A tyrosine on a helix, beside strands that mix hydrophobic and positively charged side chains, is the landmark of this site on the archaeal large ribosomal subunit protein uL23.

Target sequence: MSSESQVLLYPIHTEKAINYIEKYNTLIFAVSRTATKQQIREEFERKFGAKVEKVRTLITMRGEKRALIKLSPESSAEEIATRLGLL

Starting minibinder, 73 residues: GAAQRAAVQRLLEALADLRVNGPDDDGDEPGALSDEERREARAIVAQFSEEYVREAYERMDDVERMFLLRAMQ

The predicted pose of the binder on its target:
């Protein structure tokens, strides 16, 4: 286990998040509050071997940071989600 | 009825599409919206009655609600 500098924390496993996988080729992760979009892209690409098209970050009303990670068409969010046990 | 549910669903889907495919924001501040993104969100909301927007809001999760609240500020 890494130190407290972890960027990607865990995948979001809700039915809405699964719809993003299927409809938008997009995964949703909880991420470190201090993580930048570039750090999220680099960590995701390194960990999953996928090409990221776009990262958007949002804060929940409870203050948790989440990232919407849209993959390039040559990468499959559904395949990654299957490996993660989300599907 | 069915017309109301369909309209609320269309609103929810339009906002979801904007969150994923809309213009990039300008920085790393979480939840920040560009002026263009804010304007687009407001244009989408303006197509629906206040009652339908309120019903859609009640169906939203925390991320969706924060996006909308930031857009309407």
């Amino acid at each position: 286990m890494s130190s407290e500098s972890q960027v990607l924390l865990y995948p979001i496993h809700t039915e809405k998040a699964i719809n993003y996988i299927e409809k938008y080729n997009t995964l949703i992760f909880a991420v470190s509050r201090t993580a930048t979009k570039q750090q999220i892209r680099e960590e995701f690409e390194r960990k999953f071997g996928a090409k990221v098209e776009k990262v958007r970050t949002l804060i929940t009303m409870r203050g948790e940071k989440r990232a919407l990670i849209k993959l390039s068409p040559e990468s499959s969010a559904e395949e990654i989600a299957t490996r993660l046990g989300l599907l | 009825g069915a017309a109301q549910r369909a309209a609320v669903q269309r609103l929810l889907e339009a906002l979801a599409d904007l969150r994923v495919n809309g213009p990039d924001d300008d920085g790393d501040e979480p939840g920040a919206l560009s002026d263009e993104e804010r304007r687009e969100a407001r244009a989408i909301v303006a197509q629906f009655s206040e009652e339908y927007v309120r019903e859609a809001y009640e169906r939203m999760d925390d991320v969706e609600r924060m996006f909308l609240l930031r857009a309407m500020q």

Binding was never measured: every structure and outcome here is a computed prediction. Each round alters the working design, the best binder so far.

## Round 1

The starting binder has no reliable placement on the target, so its contacts are unknown. What does Arg19→Leu, in its first helix, do?

Prediction: The modelled interface improves greatly, and this becomes the working design. Leu19 packs against target Tyr20, Arg56 and Leu68, with a backbone hydrogen bond to Arg56. Leucine probably suits this partly hydrophobic patch, where arginine would face another positive charge.

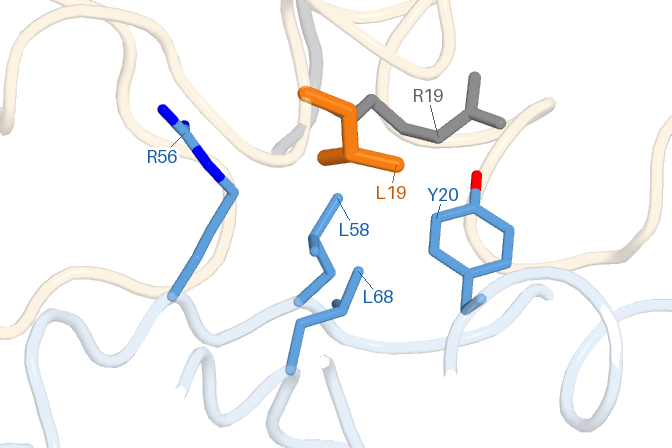
Arg19→Leu, old side chain gray and new orange, with target Tyr20, Arg56, Leu58 and Leu68 in blue. Each close-up shows one of several predicted models, with close polar atoms joined by dashes; only those that persist from model to model count as bonds in the text.

## Round 2

Binder Val20 rests against target Tyr20, Tyr24 and Lys70, while third-helix Arg59 grazes target Lys16. How does Val20→Trp/Arg59→Lys fare?

Prediction: Predicted affinity falls steeply, leaving no dependable pose. Tryptophan may be too large for valine's space, though its effect is not isolated.

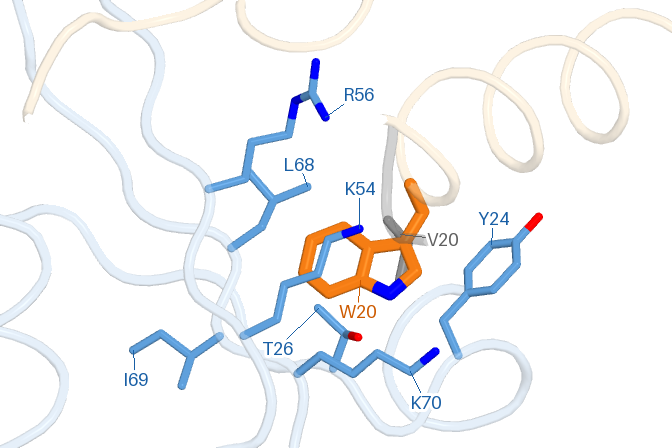
Val20→Trp among target Tyr24, Thr26, Leu68 and Lys70.

## Round 3

In the fourth helix, Glu64 contacts target Lys16 and Tyr20, and Phe67 brushes target Arg56 and Leu58. What follows from Val20→Tyr/Glu64→Asp/Phe67→Met?

Prediction: The trio is predicted to be very harmful, and the binder's placement becomes uncertain. Another ring replacing Val20 could crowd the site, or the shorter aspartate could miss its partners.

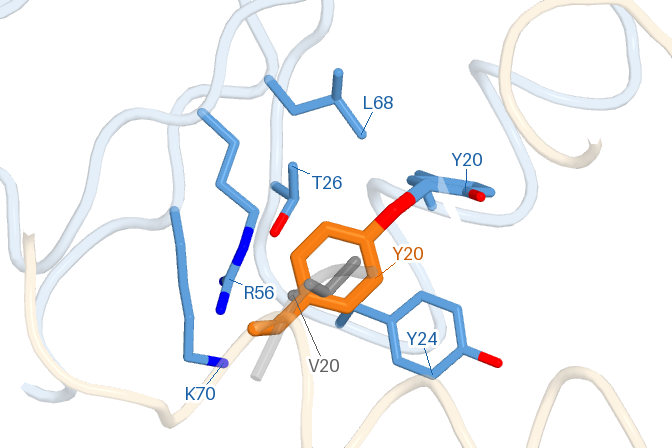
Val20→Tyr with target Tyr20, Tyr24 and Lys70.

## Round 4

Binder Asp17 lightly touches target Tyr24, and fourth-helix Val63 sits against target Leu58, Arg66 and Leu68. What about Asp17→Glu/Val63→Pro?

Prediction: The variant is predicted to bind far more weakly, with no settled pose. Proline, lacking a backbone amide hydrogen, may disturb the helix, although Glu17 could contribute.

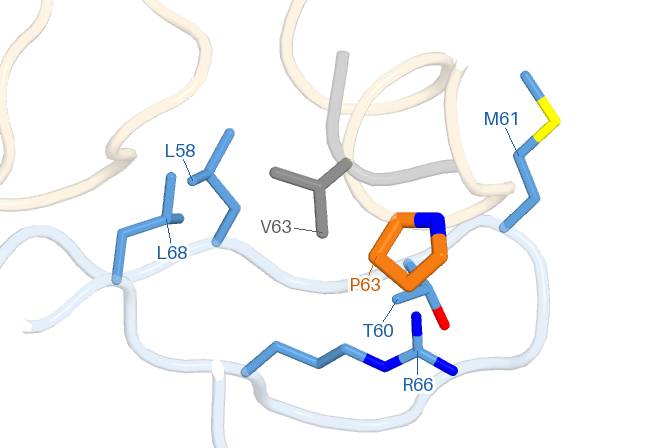
Val63→Pro overlaid on the earlier pose, near target Leu58, Arg66 and Leu68.

## Round 5

Target Lys16 is grazed by binder Arg59 and contacted more fully by loop residue Asp61. What does Arg59→Gln/Asp61→Gln do?

Prediction: Predicted affinity rises, and both substitutions are kept. Gln59 makes a backbone hydrogen bond with Lys16, and Gln61 packs against that lysine. Binder Glu64 loses its salt bridge to Lys16, and Leu19 its contact with target Tyr20. The new bond may help offset these losses.

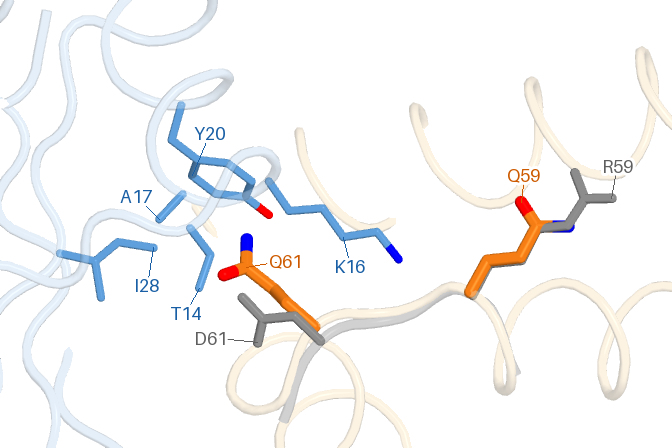
Arg59→Gln/Asp61→Gln beside target Thr14, Lys16 and Ala17.

## Round 6

First-helix Glu13 forms a salt bridge with target Lys23, while Phe67 skims target Arg56 and Leu58. How does Glu13→Asp/Phe67→Asp compare?

Prediction: The modelled interface deteriorates severely, and no trustworthy pose remains. Asp13 may fall short of the lysine, or losing the phenylalanine ring may unsettle the binder itself.

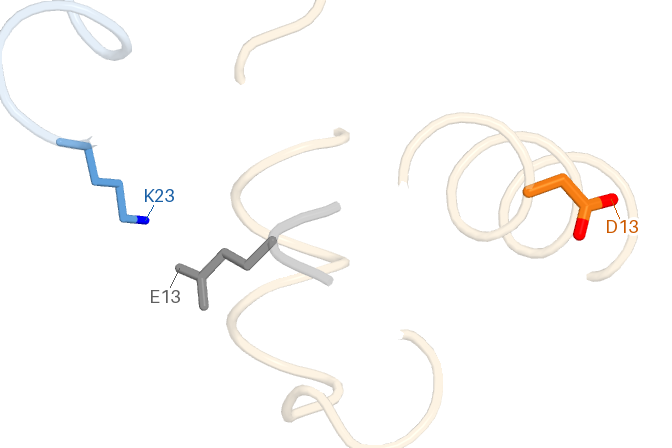
Glu13→Asp overlaid on the earlier pose, with target Lys23.

## Round 7

Binder Gln9 has no lasting target contact, whereas Gln59 and Gln61 engage target Lys16. What comes of Gln9→Asn/Gln59→Arg/Gln61→Asp?

Prediction: Predicted affinity decreases. Binder Glu64 regains its salt bridge, but position 59 loses its hydrogen bond. This mirrors round 5 and supports the glutamine pair, although Asn9 may also matter.

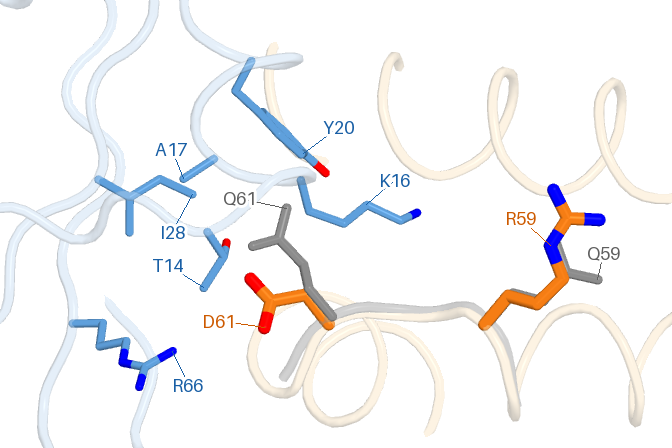
Gln59→Arg/Gln61→Asp near target Thr14, Lys16 and Ala17.

## Round 8

Binder Leu19 and Val63 share target Leu68, while Asp62 touches target Thr60 and pairs with Arg66. What does Leu19→Gln/Asp62→Glu/Val63→Ile do?

Prediction: The set is predicted to be very harmful, leaving the binder without a reliable position. Polar glutamine plausibly undoes leucine's hydrophobic packing, but the other two side chains also grow and may fit poorly.

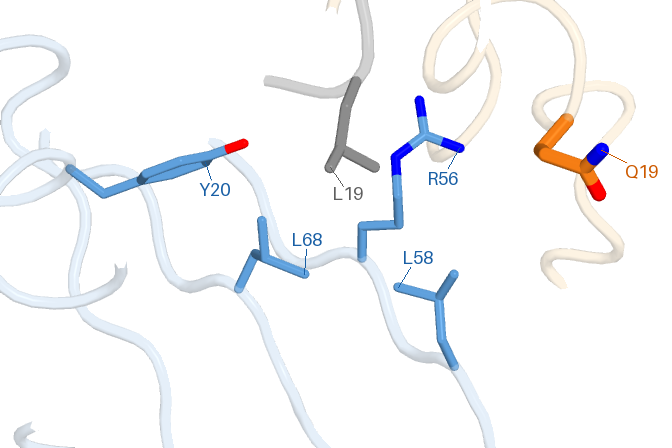
Leu19→Gln overlaid on the earlier pose, by target Arg56, Leu58 and Leu68.

## Round 9

Pro30, in a binder loop, lies against target Leu58 and Ile59. How does Pro30→Leu fare?

Prediction: Predicted affinity falls sharply, and the pose becomes uncertain. Since leucine is also hydrophobic, proline's compact shape or its restraint on the backbone probably matters.

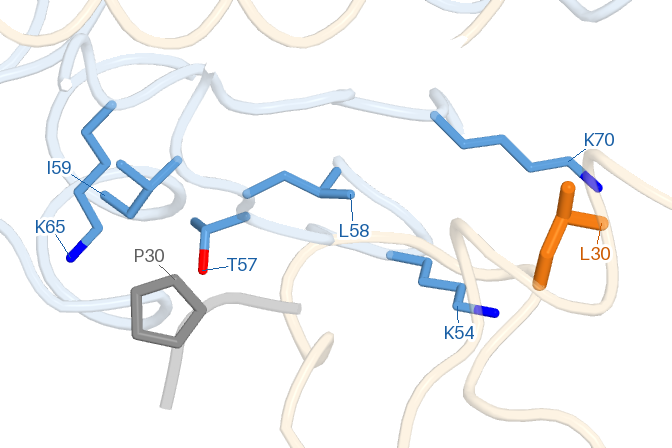
Pro30→Leu overlaid on the earlier pose, near target Thr57, Leu58 and Ile59.

## Round 10

Binder Glu13 pairs with target Lys23. What happens with Glu13→Lys?

Prediction: The binder is predicted to bind much more weakly. Lys13 finds no stable partner, and trading attraction for repulsion is the likely cause.

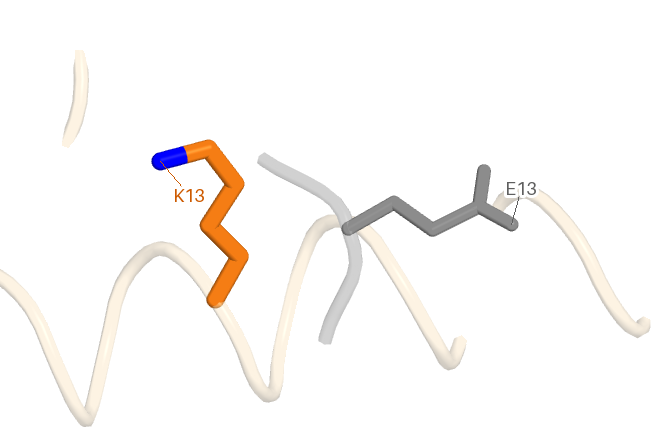
Glu13→Lys, with the old binder overlaid on the new pose.

## Round 11

Binder Val20 and Glu64 both touch target Tyr20, the glutamate also hydrogen bonding to it, and Phe67 brushes target Leu58. What about Val20→Trp/Glu64→Leu/Phe67→Val?

Prediction: The modelled interface deteriorates greatly, with no convincing placement left. Tryptophan's bulk is again suspect, and leucine's side chain cannot hydrogen bond, but the effects cannot be separated.

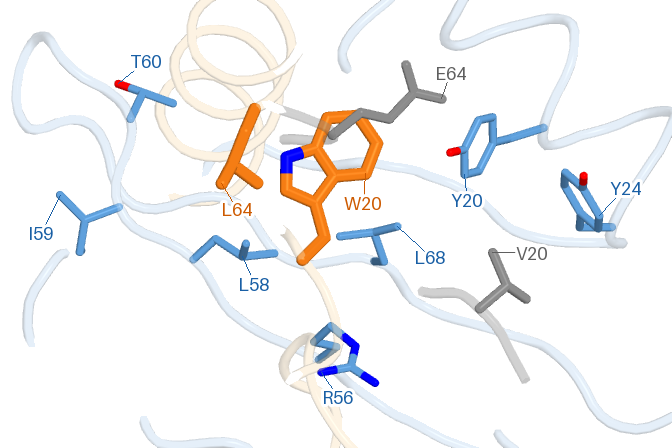
Val20→Trp/Glu64→Leu overlaid on the earlier pose, with target Tyr20, Tyr24 and Leu68.

## Round 12

Binder Pro30 meets target Leu58 and Ile59, and Gln61 meets target Lys16. What does Pro30→Tyr/Gln61→Trp bring?

Prediction: Predicted affinity decreases steeply. Trp61 reaches target Lys16, Ala17, Tyr20 and Ile28, and polar contacts appear elsewhere. However, Tyr30 holds no steady contact, and binder Gly31 loses its backbone hydrogen bond to target Thr57. Loosening this loop seems to outweigh the gains.

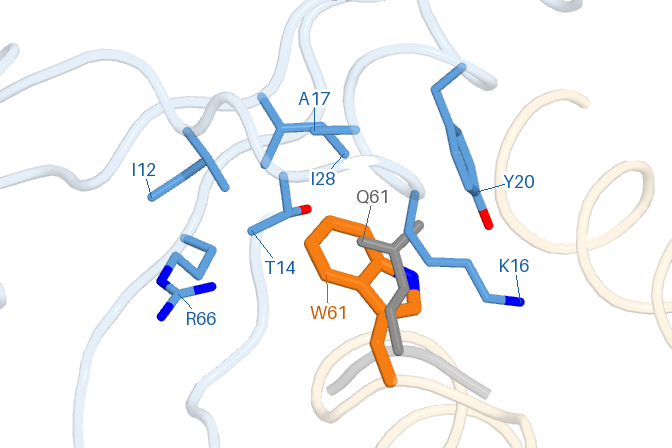
Gln61→Trp among target Lys16, Ala17, Tyr20 and Ile28.

## Round 13

With Pro30 against a target strand and Asp62 paired with target Arg66, how does Pro30→Ser/Asp62→Ala perform?

Prediction: The pair is predicted to be very harmful, yielding no reliable pose. Serine may make the loop too flexible and alanine cannot form the salt bridge, so either could be responsible.

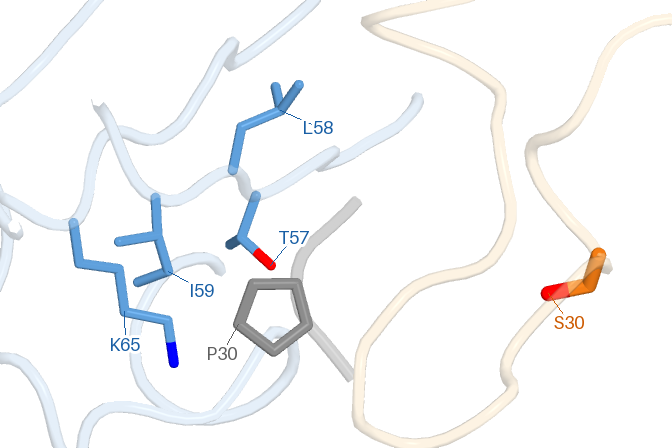
Pro30→Ser overlaid on the earlier pose, beside target Thr57, Leu58 and Ile59.

## Round 14

Tyr57, in the binder's third helix, has no persistent target contact. What is the effect of Tyr57→Trp?

Prediction: Predicted affinity falls a long way. Trp57 has no persistent contact either, so the interface offers no explanation. The larger ring might disturb the binder's own packing.

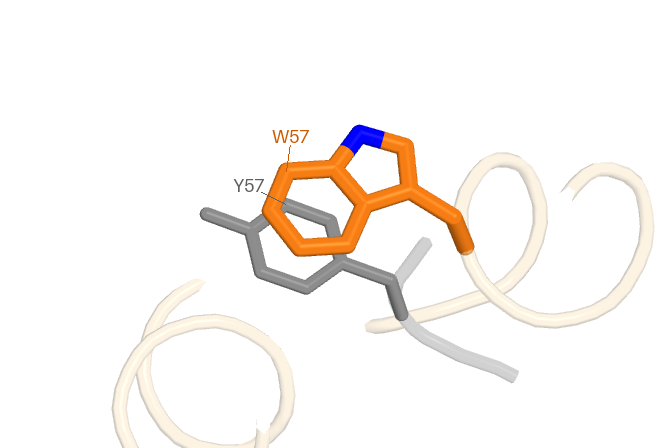
Tyr57→Trp, with the old binder overlaid on the new pose.

## Round 15

First-helix Leu12 also lacks a regular partner on the target. What does Leu12→Thr do?

Prediction: The variant is predicted to bind more weakly. Thr12 gains no partner, so contacts do not explain this. Threonine's lower preference for helices is one possibility.

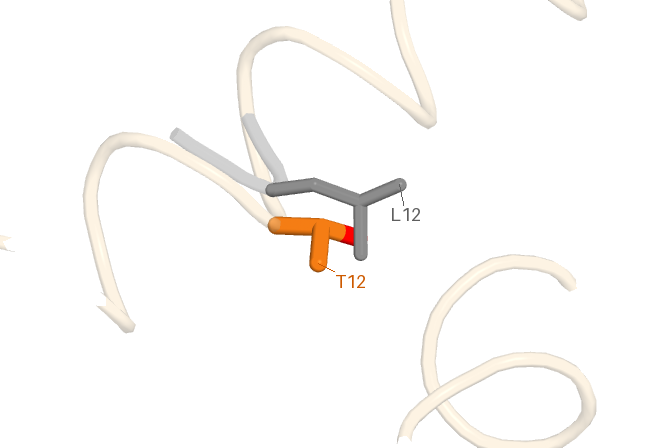
Leu12→Thr, with no target residue close enough to draw.

## Round 16

Binder Val20 nestles against target Tyr20, Tyr24 and Lys70, and loop residue Asp24 grazes target Lys54. How does Val20→Arg/Asp24→Gly fare?

Prediction: The modelled interface deteriorates drastically, and the placement is no longer dependable. Like the aromatic replacements, arginine may be too large, and it brings positive charge near Lys70. Glycine could also slacken the loop.

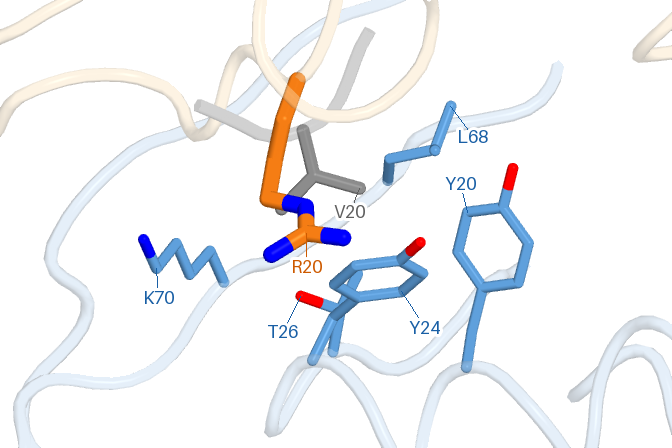
Val20→Arg overlaid on the earlier pose, among target Tyr20, Tyr24 and Lys70.

## Round 17

Second-helix Glu40 and fourth-helix Arg65 make no steady target contact, while Met66 lies against target Thr60 and Met61. What follows from Glu40→Met/Arg65→Gln/Met66→Ala?

Prediction: Predicted affinity increases, and all three join the working design. Ala66 packs against target Leu58, Gln65 grazes target Met61, and Met40 has no steady partner. Binder Leu19 now reaches target Leu58, Val63 reaches target Ile28, and Asp17 gains a backbone hydrogen bond to target Tyr24. The small alanine may let the binder settle closer, though no substitution is tested alone.

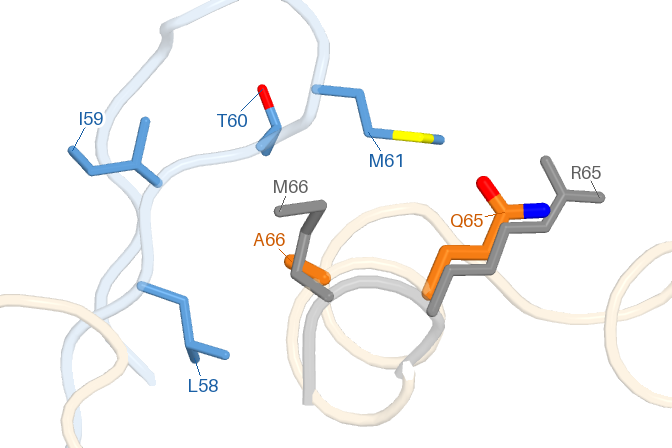
Arg65→Gln/Met66→Ala beside target Leu58, Thr60 and Met61.

## Round 18

Binder Leu19 now contacts target Arg56, Leu58 and Leu68. What does Leu19→Lys do?

Prediction: The variant is predicted to bind far more weakly and cannot be placed reliably. Like arginine and glutamine, lysine probably brings a polar tip where hydrophobic packing is needed.

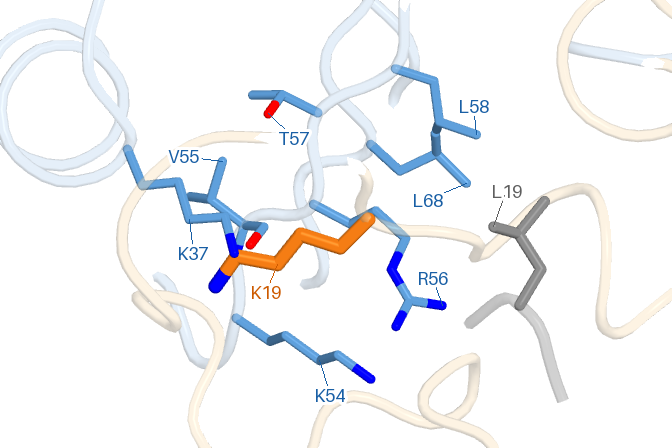
Leu19→Lys overlaid on the earlier pose, with target Arg56, Leu58 and Leu68.

## What the predictions favor

The best design comes from round 17 and carries Arg19→Leu/Glu40→Met/Arg59→Gln/Asp61→Gln/Arg65→Gln/Met66→Ala.

Final sequence: GAAQRAAVQRLLEALADLLVNGPDDDGDEPGALSDEERRMARAIVAQFSEEYVREAYEQMQDVEQAFLLRAMQ

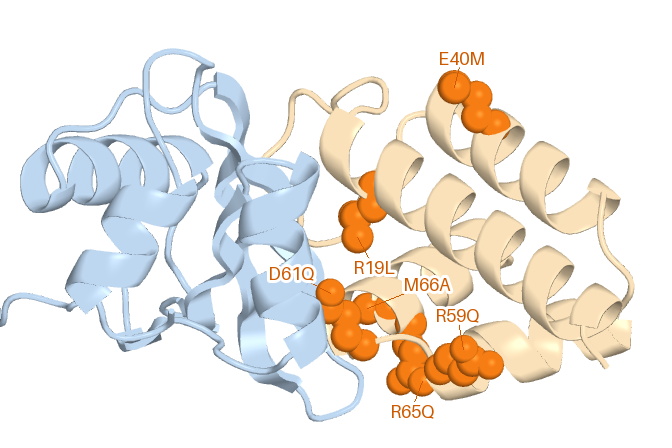
The final complex, target pale blue and binder pale orange, with side chains that differ from the start as orange spheres.

The predictions most clearly favor hydrophobic leucine at binder position 19 against target Arg56, Leu58 and Leu68, rigid proline at 30 against the strand around target Ile59, and acidic glutamate at 13 opposite target Lys23.

Less certainly, since the evidence comes from combined substitutions, they favor compact valines at binder positions 20 and 63, neutral glutamines at 59 and 61 beside target Lys16, and a small residue at 66. Binder Asp62 and Glu64 supply polar contacts to target Arg66 and Tyr20, respectively.

They disfavor polar or positive side chains at binder position 19, bulk at 20, charge reversal at 13 and replacement of Pro30. They also favor retaining binder Leu12 and Tyr57, even though neither steadily touches the target.